A DKNYY protein and a small binder, one mutation pair at a time

The target is a DKNYY family protein from Flavobacterium, and the sequence shown may be only one domain of it.
Target sequence: MKKLLSLFTFIVLCSCSEDYYENTDGYYQPSSYINPPVWIQGTWKDDKDRIIEFTEDELYYGYPLLPYKSVSSEILDYERYYQTEYNEYRDANVQEAELIDYYSIKYNAVNAPSKKFRFIKLSETKIESTDLMPGIYIRQNY
Starting binder, 79 residues: DDKEFTFDELFKYTKKRLGLEDDKNEFVLYDKFAEFMYELIQTDKDFLTVDEKDGEYIYKLSEEKLKKISEWFEEWLKK

A model of the two together, with the target as the first chain:
């Protein structure tokens, strides 16, 4: 019961931070879409050298020798495409959930299939991704 | 004769050949193409050359190999 109340409070606080950025030169950029918890921040690598990196306001992920992607860049690229090609504005949908030893992100552009990351903390140096990029990831040295 | 492509150019060419340019699933299709290309690069080290210029990867391959990527990706998607 108390854990669920803390989760609701956390979600409300994270939602309020989305309007932090101001537009420059007529180009809109939100301040952040997500706020990963401190315990997951850093760089993580699995046994296939796949990378997941969390910052205080972003998730980057990728494969060796390919471009990395981030949650915000994916959303912004899709939104900009619709504004440019069709003169339409379409909002993204982002849902975070944080529990003890648990963090998940579900996101999509409007009318697109959603993407979901879900992480379980196994130890201070080991997390498991259960949805996108599934596997065991080891924290990299600082 | 080999040409240089960015990853986005490889993806755009592949979408065009497969008739997937207007697919509302593009948000997910990019992830599948990235997974496919990672598997290809790891499995066949001589298929293409990957260089890095100014923090961006450049993929060097012939147009014939570019067509093969499209054909193999289409087959890969059936998995």
């Amino acid at each position: 019961m108390k854990k669920l109340l803390s989760l609701f409070t956390f979600i409300v606080l994270c939602s309020c931070s989305e309007d932090y950025y101001e537009n420059t030169d007529g180009y809109y950029q939100p301040s952040s879409y997500i706020n990963p918890p401190v315990w997951i921040q850093g760089t993580w690598k699995d046994d296939k050298d796949r990378i997941i990196e969390f910052t205080e306001d972003e998730l980057y992920y990728g494969y060796p020798l390919l471009p990395y992607k981030s949650v915000s860049s994916e959303i912004l690229d899709y939104e900009r495409y619709y504004q440019t090609e069709y003169n339409e504005y379409r909002d993204a949908n982002v849902q975070e959930a944080e529990l003890i030893d648990y963090y998940s992100i579900k996101y999509n552009a409007v009318n697109a299939p959603s993407k979901k990351f879900r992480f379980i903390k196994l130890s201070e140096t080991k997390i498991e991704s259960t949805d996108l990029m599934p596997g065991i990831y080891i924290r990299q040295n600082y | 004769d080999d040409k240089e492509f960015t990853f986005d150019e490889l993806f755009k060419y592949t979408k065009k050949r497969l008739g997937l340019e207007d697919d509302k699933n593009e948000f997910v299709l990019y992830d599948k193409f990235a997974e496919f290309m990672y598997e290809l690069i790891q499995t066949d080290k001589d298929f293409l050359t990957v260089d890095e210029k100014d923090g961006e990867y450049i993929y060097k391959l012939s147009e014939e190999k570019l067509k093969k990527i499209s054909e193999w990706f289409e087959e890969w998607l059936k998995k």
The structures here are computed models, and each outcome is a predicted change in binding, not something measured at the bench.

The first design carried V28E and A34L, both on the binder's second helix. In the starting model, V28 made slight contact with the target's K115, and A34 made equally slight contact with the target's L66. The pair was favored by the calculation, so both mutations were carried forward. L34 now lay against the target's K69, while E28 had no lasting contact. The binder also shifted, and its M37 and I41 both reached the target's L66. A likely reason is that leucine offers more greasy surface than alanine, though the two mutations were never separated.

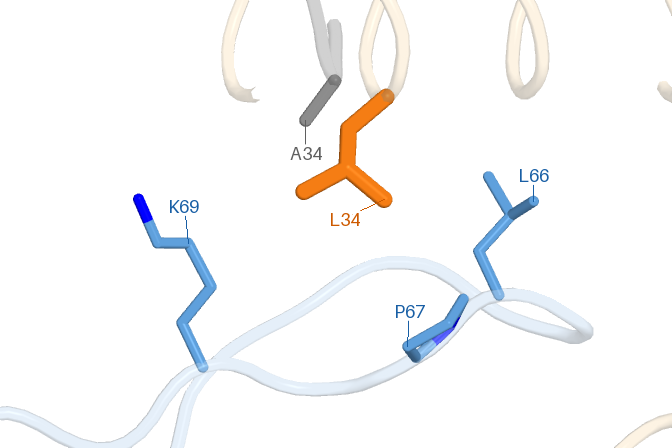
A34L in close-up, with the old side chain in gray, the new one in orange, and the target's L66, P67 and K69 in blue. Throughout, dashed lines are the polar contacts of just the one model drawn; only those that persist from model to model count as bonds in the text.

Next came F27L and E35H, again on helix 2. In the best design so far, F27 sat among the target's D77, Y78 and Y81, and E35 only grazed the target's Y63. This pair was strongly disfavored by the calculation, and the best design stayed as it was. L27 kept D77 and Y81 and picked up the target's V110, but it lost Y78. H35 touched Y63 no more than the glutamate had. Leucine is smaller than phenylalanine and has no aromatic ring, which may be why it filled this spot less well, but H35 could share the blame.

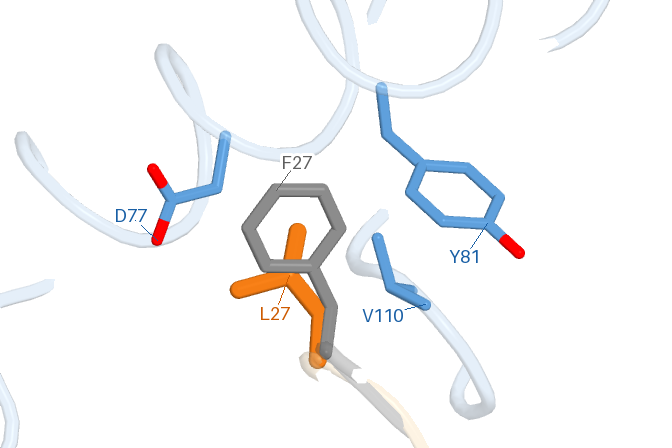
F27L in close-up, with the old binder laid onto the new pose and the target's D77, Y81 and V110 drawn.

The following design combined F7Q, on helix 1, with Y57W, on the third strand. F7 had been resting on the target's L66 and P67, and Y57 on the target's L65 and L66. The calculation strongly disfavored the pair, and neither mutation was kept. Q7 hydrogen-bonded through its side chain to the backbone of P67, but both new residues now met only P67, so their contacts with the two leucines were gone. The binder shifted, and its D31 lost a salt bridge to the target's K69 as D8 gained one. Polar glutamine probably suits a greasy patch poorly, and the larger tryptophan did not settle where the tyrosine had been.

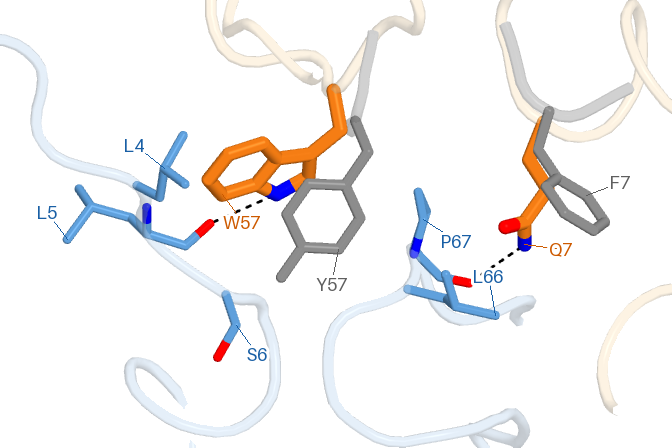
Y57W and F7Q in close-up, with the old binder laid onto the new pose and the target's L4, L5, S6, L66 and P67 drawn.

Then K24P and E26I were made together, where a loop leads into helix 2. K24 had brushed the target's Y81, and E26 had no lasting contact. This design was favored by the calculation and became the new best. P24 let go of Y81, and I26 took up a light touch on that same tyrosine. Swapping a charged side chain for a greasy one beside an aromatic ring is a plausible gain, but the contact is slight, and what the proline contributed can't be told apart.

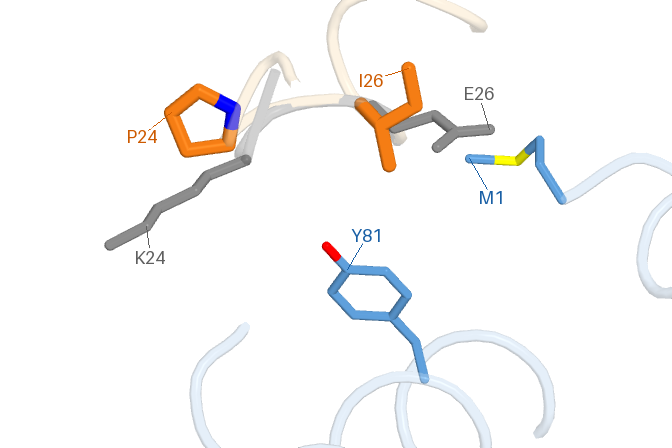
E26I and K24P in close-up, with the old binder laid onto the new pose and the target's M1 and Y81 drawn.

Two larger aromatic residues came next on helix 2: E35W and M37F. E35 still only grazed the target's Y63, while M37 rested on the target's L66. The pair was disfavored by the calculation, so E35 and M37 stayed. W35 held Y63 no better than the glutamate had, and F37 kept L66. Nearby, the binder's L34 moved off the target's K69 and onto L66. The added bulk may have crowded this stretch of helix, and either mutation could be responsible.

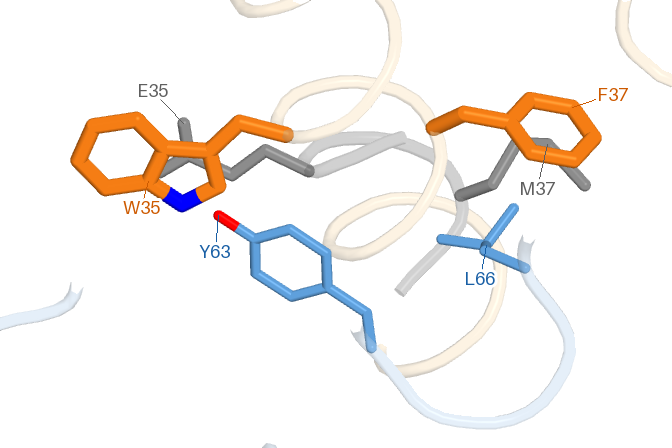
M37F and E35W in close-up, with the target's Y63 and L66 drawn.

The next design had N25K, in the loop before helix 2, and I41L, further along that helix. N25 had no lasting contact with the target, and I41 lay against the target's L66. The calculation favored the pair, and both were carried forward. Yet K25 also touched nothing steadily, and L41 lay on L66 just as the isoleucine had. The one visible gain was elsewhere: the binder shifted a little, and its F27 now reached the target's P113. The contacts at the mutated positions don't explain the improvement.

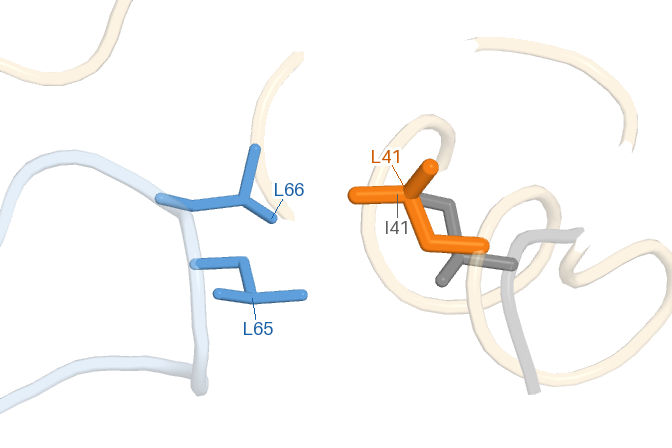
I41L in close-up, with the target's L65 and L66 drawn.

After that, G55F, in a loop, was paired with Y57I, on strand 3. G55 had no lasting contact, and Y57 covered the target's L65 and L66. This was strongly disfavored by the calculation, and the best design stood. I57 still met both leucines, while F55 only skimmed the target's F10 and L13. F27 lost its hold on P113. The loss of the tyrosine's aromatic ring may have mattered, but so may the jump from the smallest side chain to a bulky one at 55.

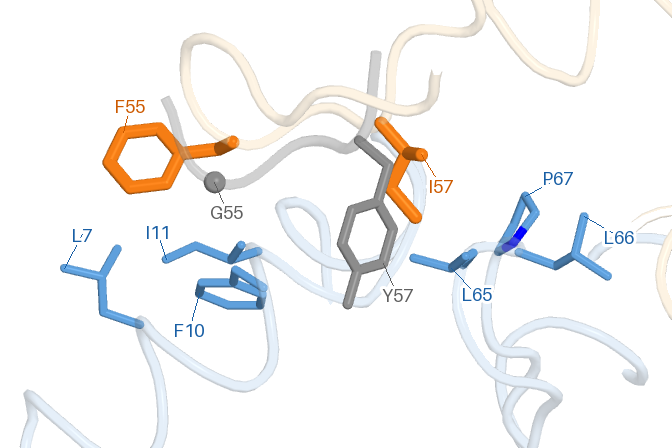
Y57I and G55F in close-up, with the target's L7, F10, I11, L65, L66 and P67 drawn.

The next pair was D8T, on helix 1, and L41A, on helix 2. D8 had no lasting contact with the target, whereas L41 rested on L66. The calculation disfavored the pair, and it was dropped. T8 touched nothing steadily, A41 no longer reached L66, and F27 again came away from P113. Alanine is probably too short to cover L66 from this position, though D8T may have played its part.

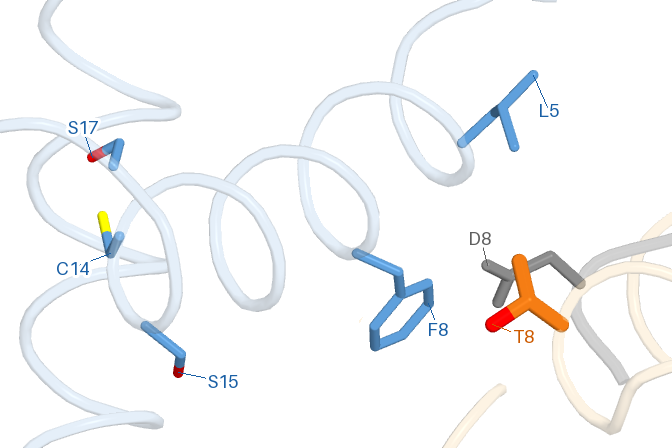
D8T in close-up, with the target's L5, F8, C14, S15 and S17 drawn.

Position 8 came up again with D8E, alongside D54E in a loop. Neither aspartate had a lasting contact with the target, and both mutations keep the negative charge while lengthening the side chain. Even so, the pair was disfavored by the calculation and set aside. Neither glutamate gained a steady contact, so the model offers no explanation at the interface.

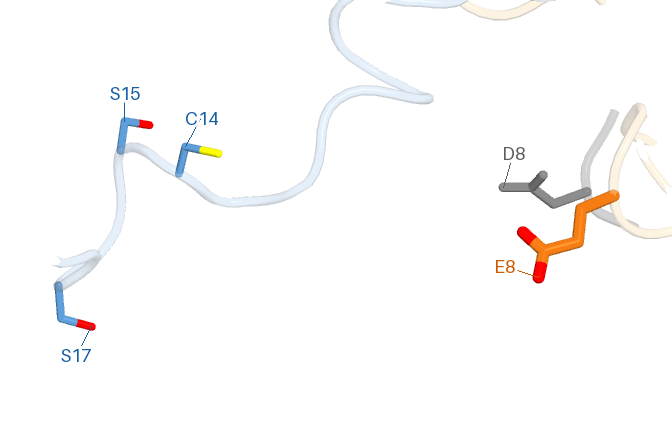
D8E in close-up, with the target's C14, S15 and S17 drawn.

Next were F7M, on helix 1, and Y38F, on helix 2. F7 lay on the target's L66 and P67. Y38 sat against the target's Y63 and P64, and its side chain hydrogen-bonded to the backbone of the target's K48. The calculation disfavored this design, and both original residues were kept. M7 held on to P67 but lost L66. F38 still met Y63 and P64 and also lay against K48 and R50, but without a hydroxyl it could not make the hydrogen bond. That loss is a reasonable suspect, with the weaker cover at position 7 as another.

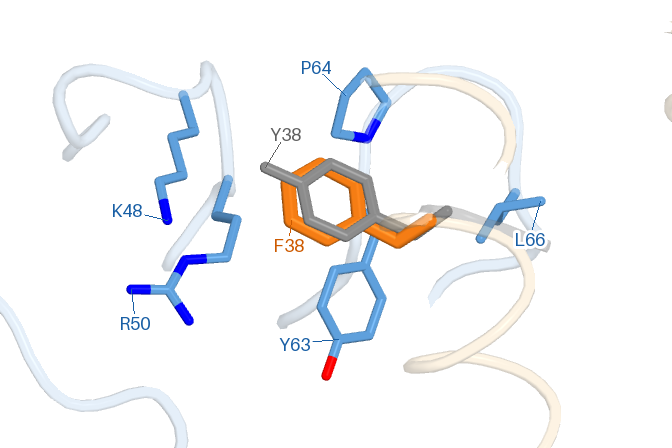
Y38F in close-up, with the target's K48, R50, Y63, P64 and L66 drawn.

F11Y, on helix 1, then came with Y59W, on strand 3. F11 had no lasting contact. Y59 lay on the target's L66, and its side chain hydrogen-bonded to the backbone of L65. The pair was strongly disfavored by the calculation, leaving the best design unchanged. W59 stayed on L66 but lost the hydrogen bond. Around it, V50 came off L65 and Y57 came off L66. Tryptophan is larger than tyrosine, and its bulk may have disturbed these neighbors, though F11Y was changed as well.

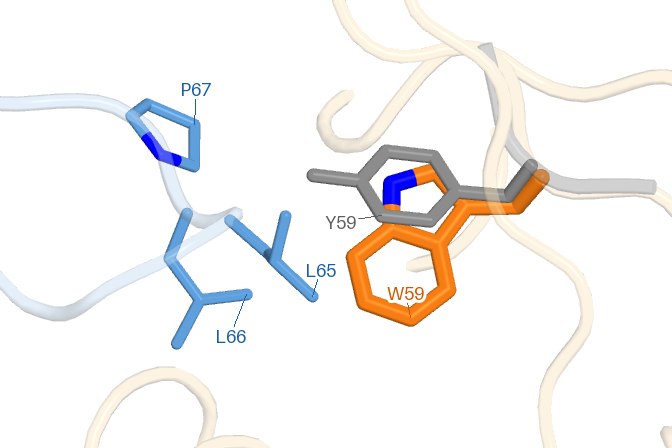
Y59W in close-up, with the target's L65, L66 and P67 drawn.

F27L returned on the improved background, this time with E56V on strand 3. By now F27 touched the target's D77, Y78, Y81, A112 and P113, while E56 had no lasting contact. The design was disfavored by the calculation and not kept. L27 met only D77 and Y78, and V56 touched nothing steadily. The smaller, non-aromatic side chain again seems a likely cause.

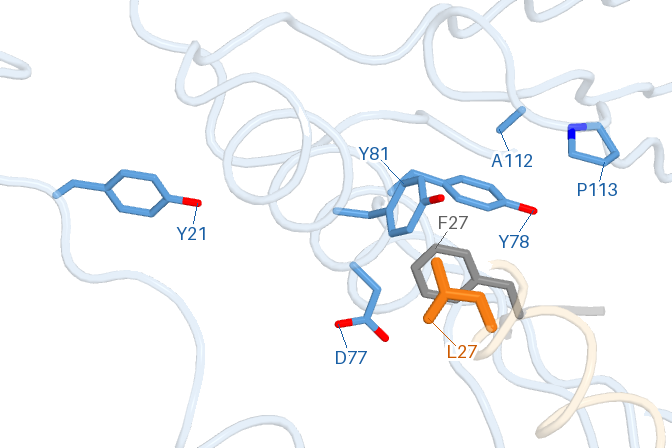
F27L in close-up, with the target's Y21, D77, Y78, Y81, A112 and P113 drawn.

The next design joined I26A and Y30F, both on helix 2. I26 made its light touch on the target's Y81, and Y30 lay against the target's K69. This was strongly disfavored by the calculation, so both residues stayed. A26 lost Y81, F30 merely grazed K69, and F27 lost P113. Phenylalanine lacks tyrosine's polar hydroxyl, which may matter beside a charged lysine, but the shorter A26 could have contributed too.

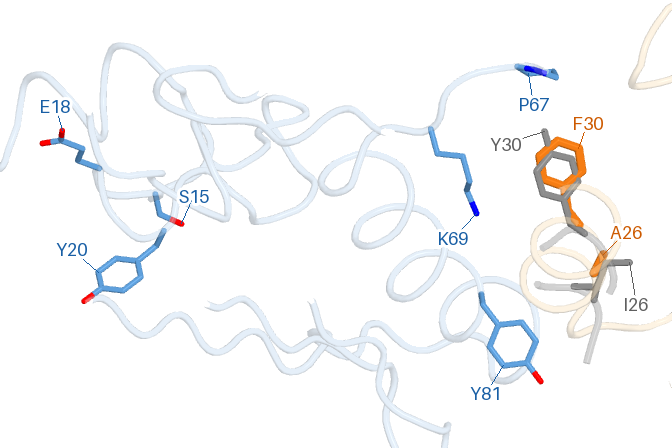
Y30F and I26A in close-up, with the target's S15, E18, Y20, P67, K69 and Y81 drawn.

Then two tyrosines became asparagines: Y38N on helix 2 and Y59N on strand 3. Each had combined a hydrogen bond to the target's backbone, at K48 and L65 respectively, with contact against nearby side chains. The calculation strongly disfavored the pair, and the best design held. N38 kept only Y63, and N59 had no lasting contact. Asparagine is polar but small and has no ring, so it probably could not replace the surface the tyrosines had covered.

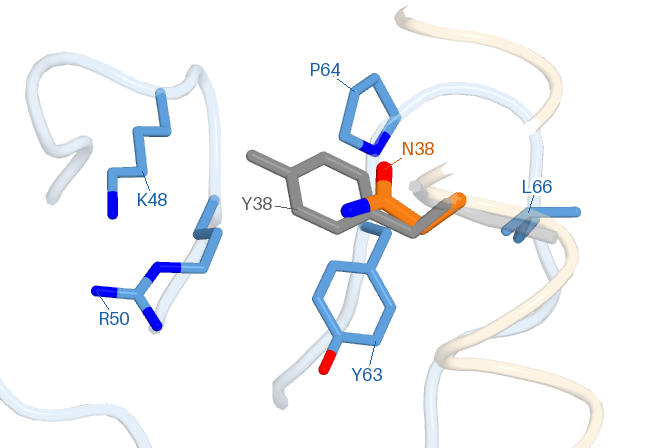
Y38N in close-up, with the target's K48, R50, Y63, P64 and L66 drawn.

F7G, on helix 1, and Y59L, on strand 3, followed. F7 still covered L66 and P67, and Y59 still paired its contact on L66 with the hydrogen bond to L65. This design was strongly disfavored by the calculation, and neither mutation was kept. The model could not place the binder with confidence, so no new contacts can be read from it. Glycine has no side chain to cover anything and leucine cannot hydrogen-bond through its own, so a weaker grip would be no surprise.

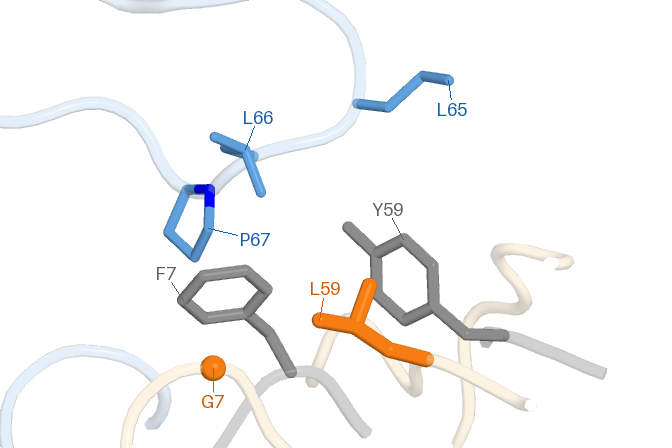
Y59L and F7G in close-up, with the target's L65, L66 and P67 drawn.

Another design had D8Q and K15L, both on helix 1, where neither original residue had a lasting contact. It was disfavored by the calculation, and the best design remained. Q8 did reach the target's F10 and L13, and the binder's F11 and Y30 also met F10, while L15 touched nothing steadily. F27 lost P113 as the binder shifted. New contacts alone, then, did not bring a better prediction.

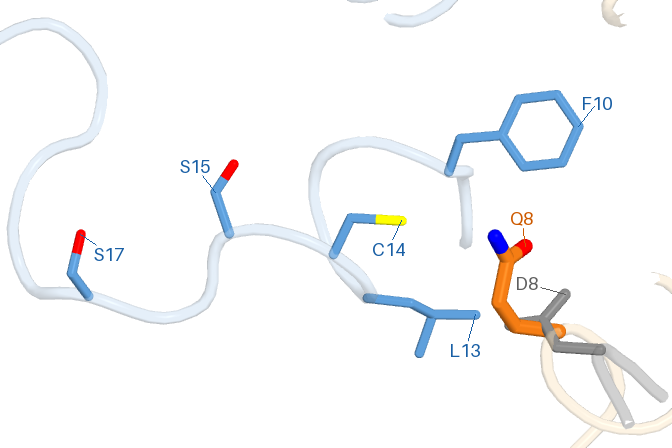
D8Q in close-up, with the target's F10, L13, C14, S15 and S17 drawn.

The best design overall is therefore the one that took in N25K and I41L, on top of V28E, A34L, K24P and E26I. The calculation strongly favored it over the starting binder, and its modelled interface is confident.
Final binder: DDKEFTFDELFKYTKKRLGLEDDPKIFELYDKFLEFMYELLQTDKDFLTVDEKDGEYIYKLSEEKLKKISEWFEEWLKK

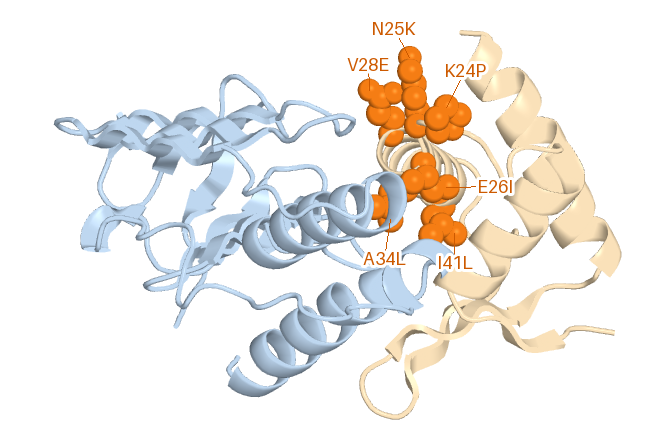
The whole final complex, with the target in pale blue, the binder in pale orange, and the side chains that differ from the start as orange spheres.

So what does this target want from a binder? The predictions favor a greasy, largely aromatic surface over the target's L65, L66 and P67. F7 and Y57 do much of that work, and every replacement tried at either position was disfavored, though always alongside another mutation. M37 and L41 add cover on L66. Leucine or isoleucine served at 41, while the design with alanine there fared worse.

Y38 and Y59 call for a side chain that is both aromatic and able to hydrogen-bond to the target's backbone. Designs that gave up either feature at these positions did worse, again never with a single mutation alone. Y30, beside K69, also appears best left as tyrosine. F27 fills the pocket around D77, Y78, Y81, A112 and P113, and leucine there was disfavored with two different partners.

D31 forms salt bridges with K69 and K115 in the final model, which suits their positive charge, but it was never varied, and neither was V50, which rests on L65. The things to avoid are small or purely polar side chains over the leucine patch, and extra bulk at 35, 37 or 55, where the designs that tried it lost ground. D8 is best left alone: threonine, glutamate and glutamine all came in disfavored designs, for reasons the contacts don't show.